# Varying a minibinder against VirB7

The target is the bacterial type IV secretion system putative lipoprotein VirB7.

Target sequence: MKKIITFLSIIIFLAGCKNEPKKETFSYKRVQENTEETKTQKSANDVTINSNDQMLFDRSVIKVKSGEPVNLTLYHTGKISKEFMGHNFVLLKEGTDVDDFAQRAMVAKDTDYIPEGDETYAYTKMIGGGESDSITFDSPEPGTYVFLCTFPGHYQIMRGDFIVE

Starting binder sequence: MKILKLGGEEYEIEKLYIIDDDYIPPVVIARLSKNEKEIFIFFRDPKDGELYVLRQKINAENNRPTSPLTIEKVEDVEIIEV

Predicted structure:
Amino acid sequence: MKKIITFLSIIIFLAGCKNEPKKETFSYKRVQENTEETKTQKSANDVTINSNDQMLFDRSVIKVKSGEPVNLTLYHTGKISKEFMGHNFVLLKEGTDVDDFAQRAMVAKDTDYIPEGDETYAYTKMIGGGESDSITFDSPEPGTYVFLCTFPGHYQIMRGDFIVE
Amino acid sequence: MKILKLGGEEYEIEKLYIIDDDYIPPVVIARLSKNEKEIFIFFRDPKDGELYVLRQKINAENNRPTSPLTIEKVEDVEIIEV
């Protein structure tokens, strides 16, 4: 009989002694599970960037790999409409004068705040709170490029580096 | 030199974007101190026809926000050159 019992032995142990690694146990293995494995499967060229009612992007640096398409989605996580707090994502070609471009952009309402010419690699639509827009483009040559929002006045704060490696 | 007069206060304009119609109000960047600027974005709300200003203070060196963004109704505004 198992006295067992004596279950206290139990308490034993310690129980389980060296073994009781468990409970917490496989947590580690699940560590990988609790990490949305999707995160590890997401390509560097699948880019998400958020913007908001505080006139901010949530990223000031974006890194992608050359030689692959870039899929970029801009979200506007705020509630203010496009007419007052519009945001876009505009990626400039190397050597573009950012201040000059942004000034011409703010009066380019008829072209969704994108000046005529070929100074951009890609751009989203202008969007308002609760909206999103997705674009796909070939990555530029390796280098560092500027991205910005061209809604009037926003580029002073809403800009960053787009790094192609 | 241009001065923005807003609500009884005066601001030294460092940069002014001239927007030539009622659809896009002026953007003003004013120097507050050696280390601080303020961005003013004027707009007209189509719901009431009134003029509003979006305001935010920024660090003069790196343009990072130093205040929350606020929106207020404009009662008295004037831009003058001295």

All structures and mutational effects described here come from computation, not from experiment.

## Round 1: Y17F and I19V

With Y17F and I19V, the binder is predicted to bind better than the starting design. On the binder's third strand, Tyr17 lies against target Gln103 and Met106 and hydrogen-bonds to target Tyr155 and Gln156. Phe17 gives up those bonds but keeps the packing and extends it to Tyr155. In the adjoining binder loop, the shorter Val19 meets target Val107 instead of Met106.

A nonpolar ring may suit this patch, but the pose also shifts, altering distant contacts, and neither mutation can be credited alone. The double mutant becomes the reference.

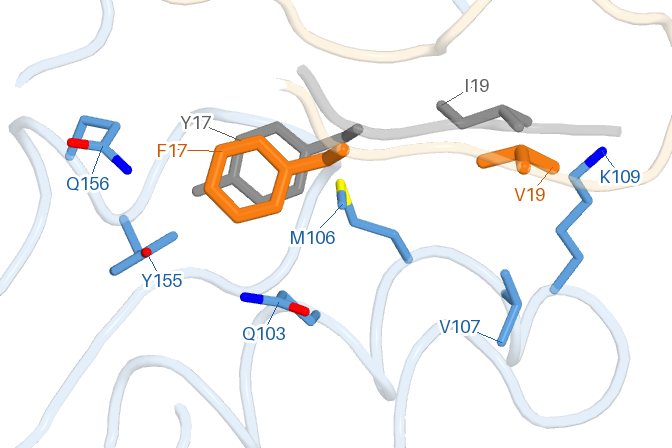
Y17F and I19V, with old side chains in gray, new ones in orange, and target Gln103, Met106, Val107, Lys109, Tyr155 and Gln156 in blue. Here and below, any dashes link polar atoms that lie close in one sampled model; the text goes by what most predictions agree on, which may be fewer bonds.

## Round 2: D21H

D21H makes predicted affinity much lower. The binder's loop residue Asp21 only grazes target Lys109, and His21 finds no stable partner here. Binder Val19 also loses target Val107, and binder Gln56 loses target Met55. Removing a negative charge near a lysine without a replacement contact may contribute, though so faint an interaction hardly explains the size of the drop. The reference is retained.

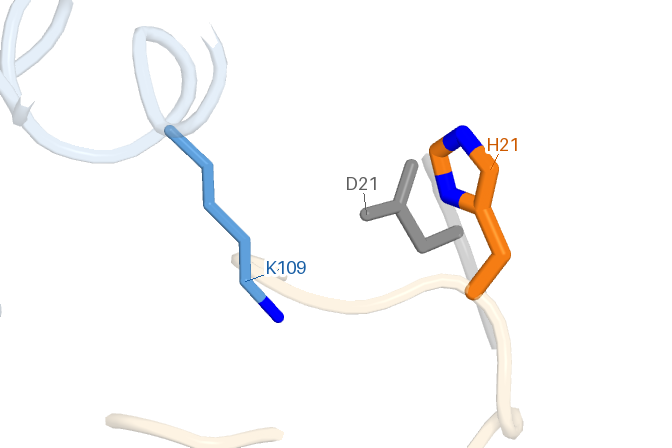
D21H beside target Lys109.

## Round 3: K37L and L54F

The pair K37L and L54F outperforms the reference in silico. Position 37, on the binder's fifth strand, has no lasting target contact as either residue. On the sixth strand, Leu54 only brushes target Met55, Phe84 and Met85, whereas Phe54 rests against Met85. The pose adjusts, bringing binder Ile41, Pro46 and Gln56 against target Met55, Phe84 and Ile157, respectively, while binder Asp45 and Leu69 lose contacts.

The larger ring plausibly reaches hydrophobic surface that leucine cannot, although this round does not separate the mutations. Both are carried forward.

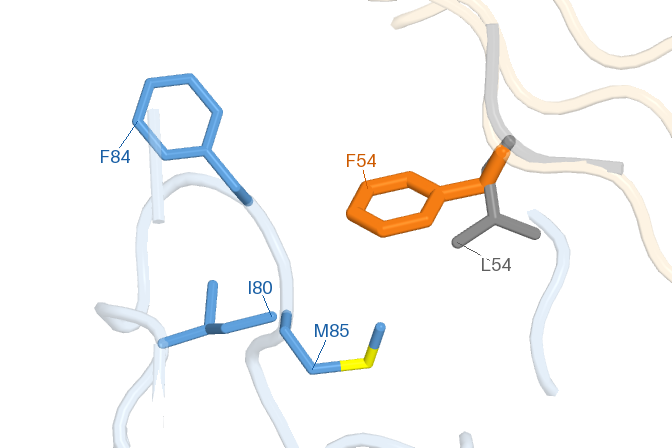
L54F near target Ile80, Phe84 and Met85, with the old binder superimposed on the new pose.

## Round 4: K15R and I71V

Predicted affinity is essentially unchanged by K15R and I71V. Lys15, on the binder's third strand, skims target Asp99 and Tyr155, and Arg15 forms a hydrogen bond to Tyr155. Binder position 71, on the seventh strand, stays clear of the target. The new bond brings no evident benefit, perhaps because it merely replaces bonds to water. Neither mutation is kept.

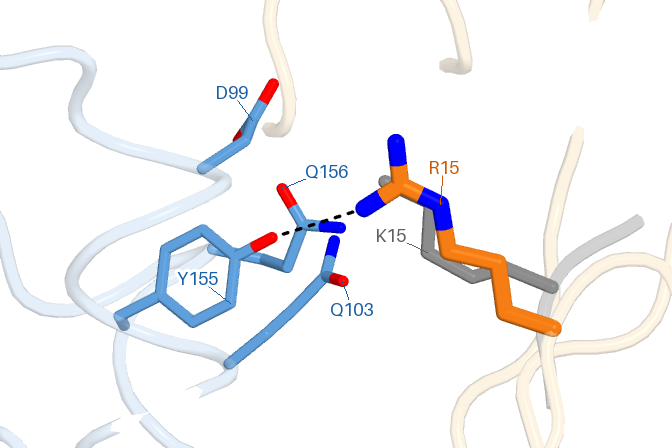
K15R with target Asp99, Gln103, Tyr155 and Gln156.

## Round 5: Q56V

Q56V is computed to be favorable. Gln56, on the binder's sixth strand, lies against target Met55 and Ile157, while Val56 keeps only Ile157. In the shifted pose, binder Phe54 reaches target Ile80, and binder Val27 parts from target Met106.

Valine suits a β-strand and spares the interface a polar amide between hydrophobic side chains. Its smaller size may also let the surfaces settle together differently. This variant is the new reference.

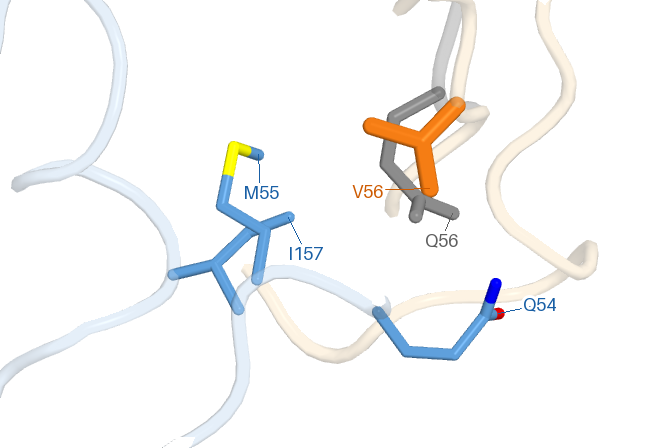
Q56V near target Gln54, Met55 and Ile157.

## Round 6: F54L

The reversion F54L is predicted to bind worse. Binder Phe54 contacts target Ile80, Phe84 and Met85, but Leu54 makes only glancing contact with Met55 and Met85. The backbone hydrogen bond from binder Leu69 to target Gln54 also disappears. Gains elsewhere, including a salt bridge between binder Lys15 and target Asp99, do not compensate.

This single change supports the inference that the ring contributed in round 3. Phe54 stays.

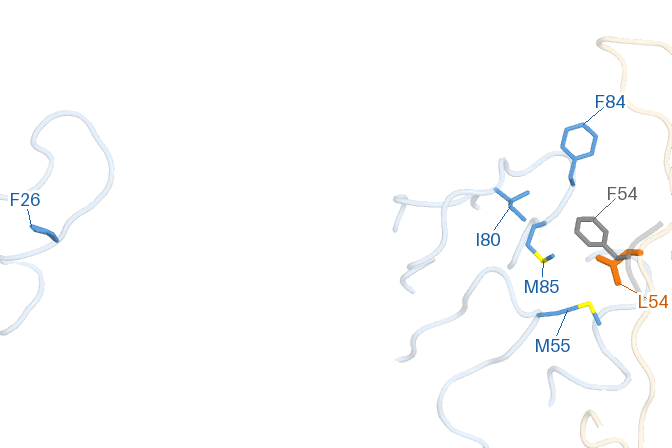
F54L with target Phe26, Met55, Ile80, Phe84 and Met85.

## Round 7: G7N

G7N is computed to be neutral. Neither glycine nor asparagine at this binder loop position engages the target, so the interface has little to gain or lose. The reference stands.

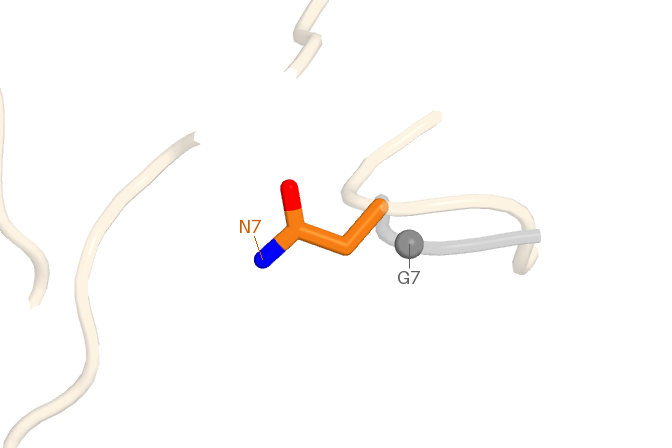
G7N, with no target residue close enough to be drawn.

## Round 8: I24V and R44V

Together, I24V and R44V perform about as well as the reference in silico. In the binder loop, Ile24 touches target Pro152, a contact that the shorter Val24 does not hold. Position 44, on the binder's fifth strand, is only marginally in contact with target Phe84 as either residue. The Pro152 contact appears dispensable in this setting, and the pair is not adopted.

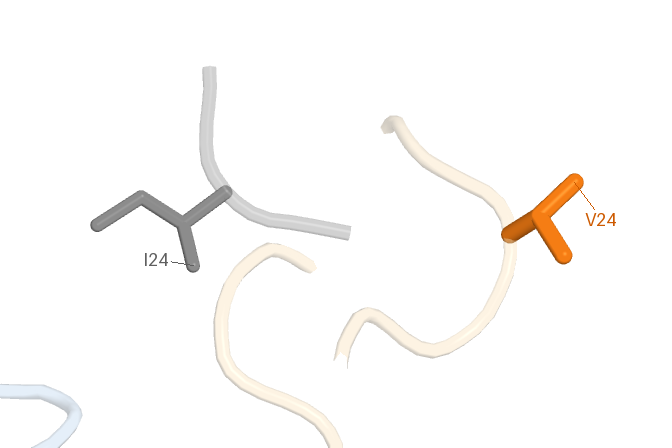
I24V, with the old binder superimposed on the new pose and no target residue near enough to show.

## Round 9: D21H, Y23E, I24T and F54A

Combining D21H, Y23E, I24T and F54A leaves predicted affinity about the same. In the current reference, binder Asp21 forms a salt bridge with target Lys109, which His21 replaces with no steady contact. Binder Glu23, like Tyr23, only skirts Lys109, and Thr24 preserves the contact with target Pro152. Binder Ala54 loses the ring's packing against target Ile80, Phe84 and Met85.

Given rounds 2 and 6, a loss might be expected. However, binder Asp45 and Leu69 now reach target Phe84 and Met85, and binder Val19 regains target Val107. These contacts may compensate, which suggests that the value of Phe54 depends on its surroundings. The individual effects cannot be separated, and the reference remains.

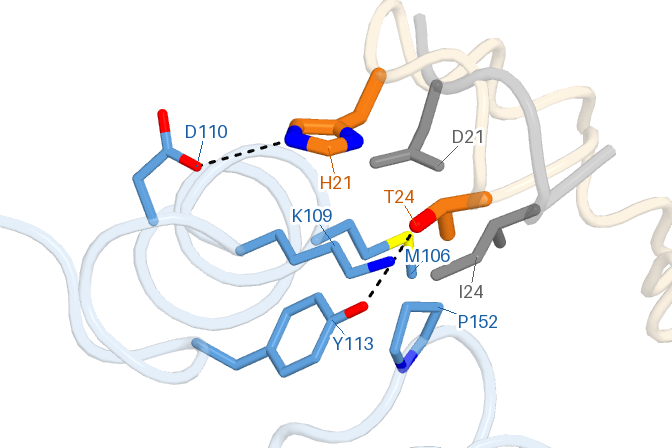
I24T and D21H with target Met106, Lys109, Asp110, Tyr113 and Pro152.

## Round 10: K15R and I41V

K15R with I41V underperforms by a wide margin in silico. Binder Arg15 exchanges faint contacts with target Tyr155 and Gln156 for an equally faint one with Gln103. On the binder's fifth strand, Ile41 spans target Met55 and Gly153, whereas Val41 reaches only Gly153.

Because K15R was tolerated in round 4, I41V is the likelier cause, though it is not tested alone. Losing a methyl group may leave a gap in the hydrophobic packing. Both mutations are discarded.

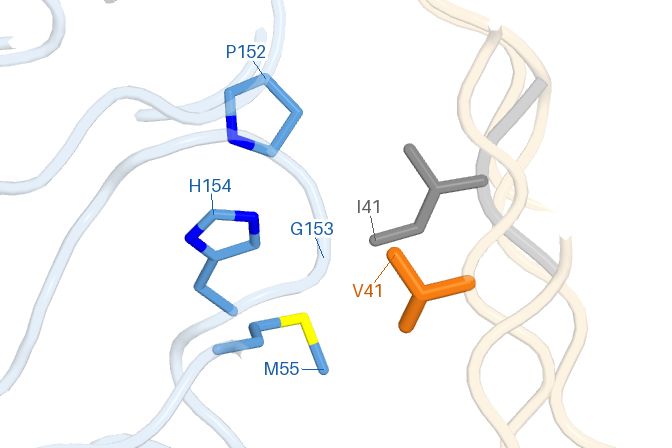
I41V near target Met55, Pro152, Gly153 and His154.

## Round 11: D21H, P25K, P46K and P68E

Predicted affinity is higher with D21H, P25K, P46K and P68E. Binder His21 gives up the salt bridge to target Lys109 and this time nestles among target Glu83, Tyr113, Phe151 and Pro152. Its neighbor Asp20 gains a backbone-to-backbone hydrogen bond with target Met106 and contact with Val107, while binder Phe17 regains target Tyr155.

The proline replacements add no direct contacts. Binder position 25, on the fourth strand, stays off the target. In the binder's loops, Lys46 loses the contact with target Phe84, and position 68 remains at the fringe of target Gln54.

Histidine can pack against aromatic rings, but it found no such site in rounds 2 and 9. Removing a proline, perhaps the nearby Pro25, may allow the loop to adopt a new shape, though no variant isolates this. All four mutations enter the reference.

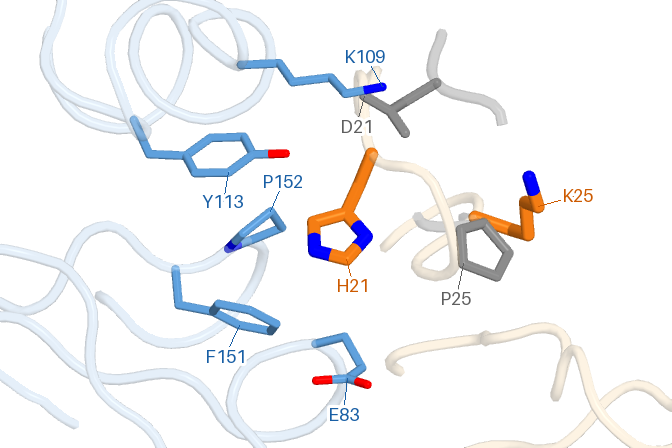
D21H and P25K with target Glu83, Lys109, Tyr113, Phe151 and Pro152.

## Round 12: V19P

V19P makes no appreciable difference to predicted binding. Proline in this binder loop contacts target Met106 and Pro152 just as valine does, although binder Phe17 slips away from target Tyr155. Either compact nonpolar residue seems adequate, and Val19 is retained.

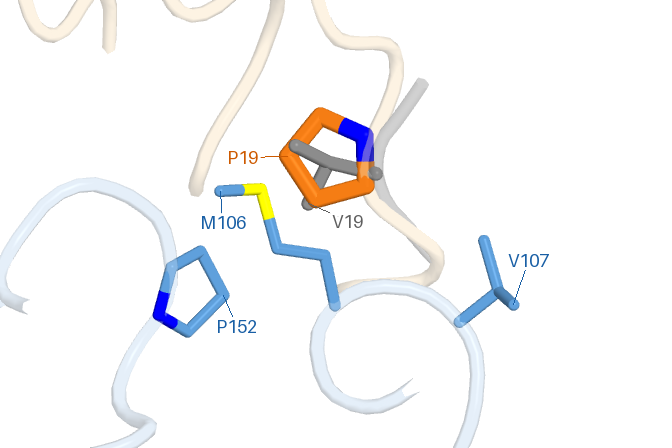
V19P beside target Met106, Val107 and Pro152.

## Round 13: F17Y

Restoring tyrosine with F17Y is neutral in silico. Binder Tyr17 keeps the packing against target Gln103 and Met106 and hydrogen-bonds to target Tyr155, while binder His21 loses target Pro152. The shared ring apparently matters more than the hydroxyl, which cautions against attributing the gain in round 1 to Y17F alone. The reference keeps Phe17.

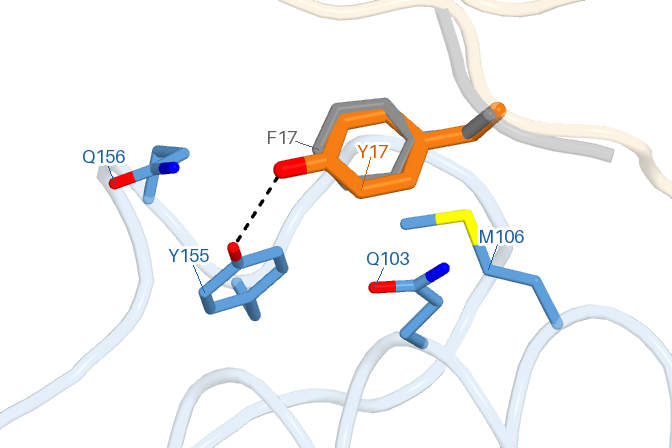
F17Y with target Gln103, Met106, Tyr155 and Gln156.

## Round 14: H21N

H21N is computed to be unfavorable. Binder Asn21 contacts target Lys109 and hydrogen-bonds to Tyr113, but abandons the histidine's packing against Glu83, Phe151 and Pro152. The pose shifts, and although binder Val27 gains target Pro152, binder Asp20 loses its backbone bond to target Met106 and its contact with Val107. Binder Phe17 also leaves target Tyr155.

In this version of the loop, the imidazole ring seems to provide an anchor that a small amide cannot. His21 stays.

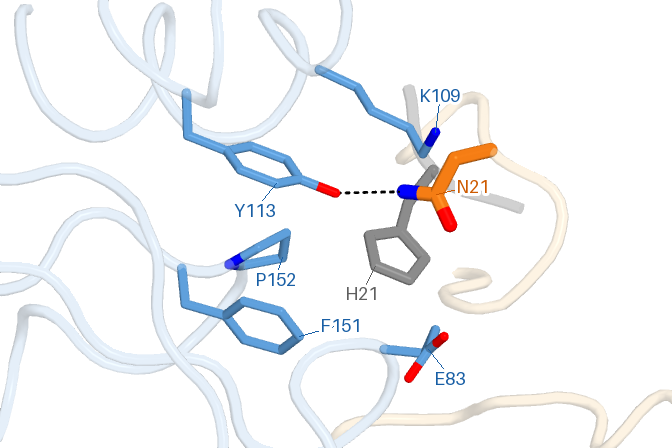
H21N with target Glu83, Lys109, Tyr113, Phe151 and Pro152.

## Round 15: E9Q and E72R

With E9Q and E72R, the binder is predicted to bind about as well as before. These positions, on its second and seventh strands, make no sustained target contact before or after. Binder His21 loses target Pro152 at no evident cost, and the reference is unchanged.

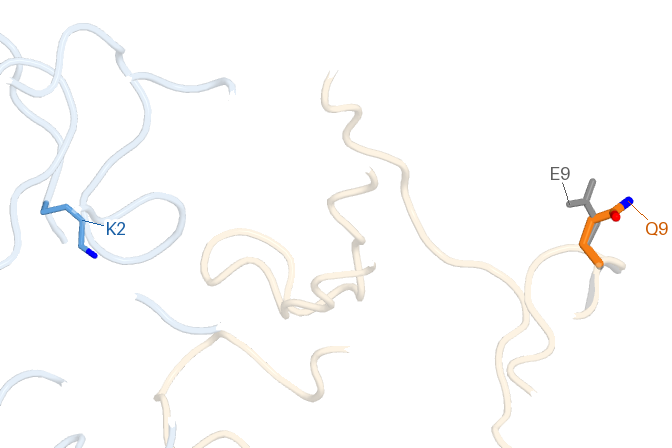
E9Q near target Lys2.

## The final design

The best design is the reference from round 11, carrying Y17F, I19V, D21H, P25K, K37L, P46K, L54F, Q56V and P68E. Its interface is modelled with confidence, and its predicted affinity is far higher than that of the starting design.

Final binder sequence: MKILKLGGEEYEIEKLFIVDHDYIKPVVIARLSKNELEIFIFFRDKKDGELYVFRVKINAENNRPTSELTIEKVEDVEIIEV

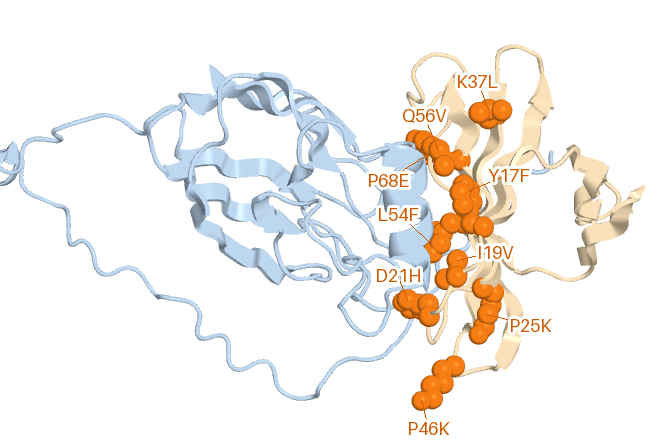
The final complex, with the target in pale blue, the binder in pale orange and side chains that differ from the start as orange spheres.

## What the target asks of a binder

The predictions favor a largely hydrophobic sheet face. Binder Ile41 covers target Met55 and Gly153, while binder Ile39, Val56 and Ile58 gather around target Ile157. Isoleucine is the safer choice at binder position 41, and valine is preferred to glutamine at 56. Phenylalanine is favored over leucine at binder position 54, facing target Ile80, Phe84 and Met85. At the margin, binder Asn63 and the Leu69 backbone hydrogen-bond to target Gln156 and Gln54, though neither position was varied.

Beside target Met106, the models accept either phenylalanine or tyrosine at binder position 17 and either valine or proline at 19. They favor histidine at binder position 21 when the loop seats it among target Glu83, Tyr113, Phe151 and Pro152, with the binder's Asp20 backbone bonded to target Met106.

The predictions argue against shortening Ile41 or Phe54 without compensating contacts, trading the seated histidine for asparagine, or introducing that histidine into a loop that cannot place it. An extra peripheral hydrogen bond, or changes confined to positions away from the target, brings little computed benefit.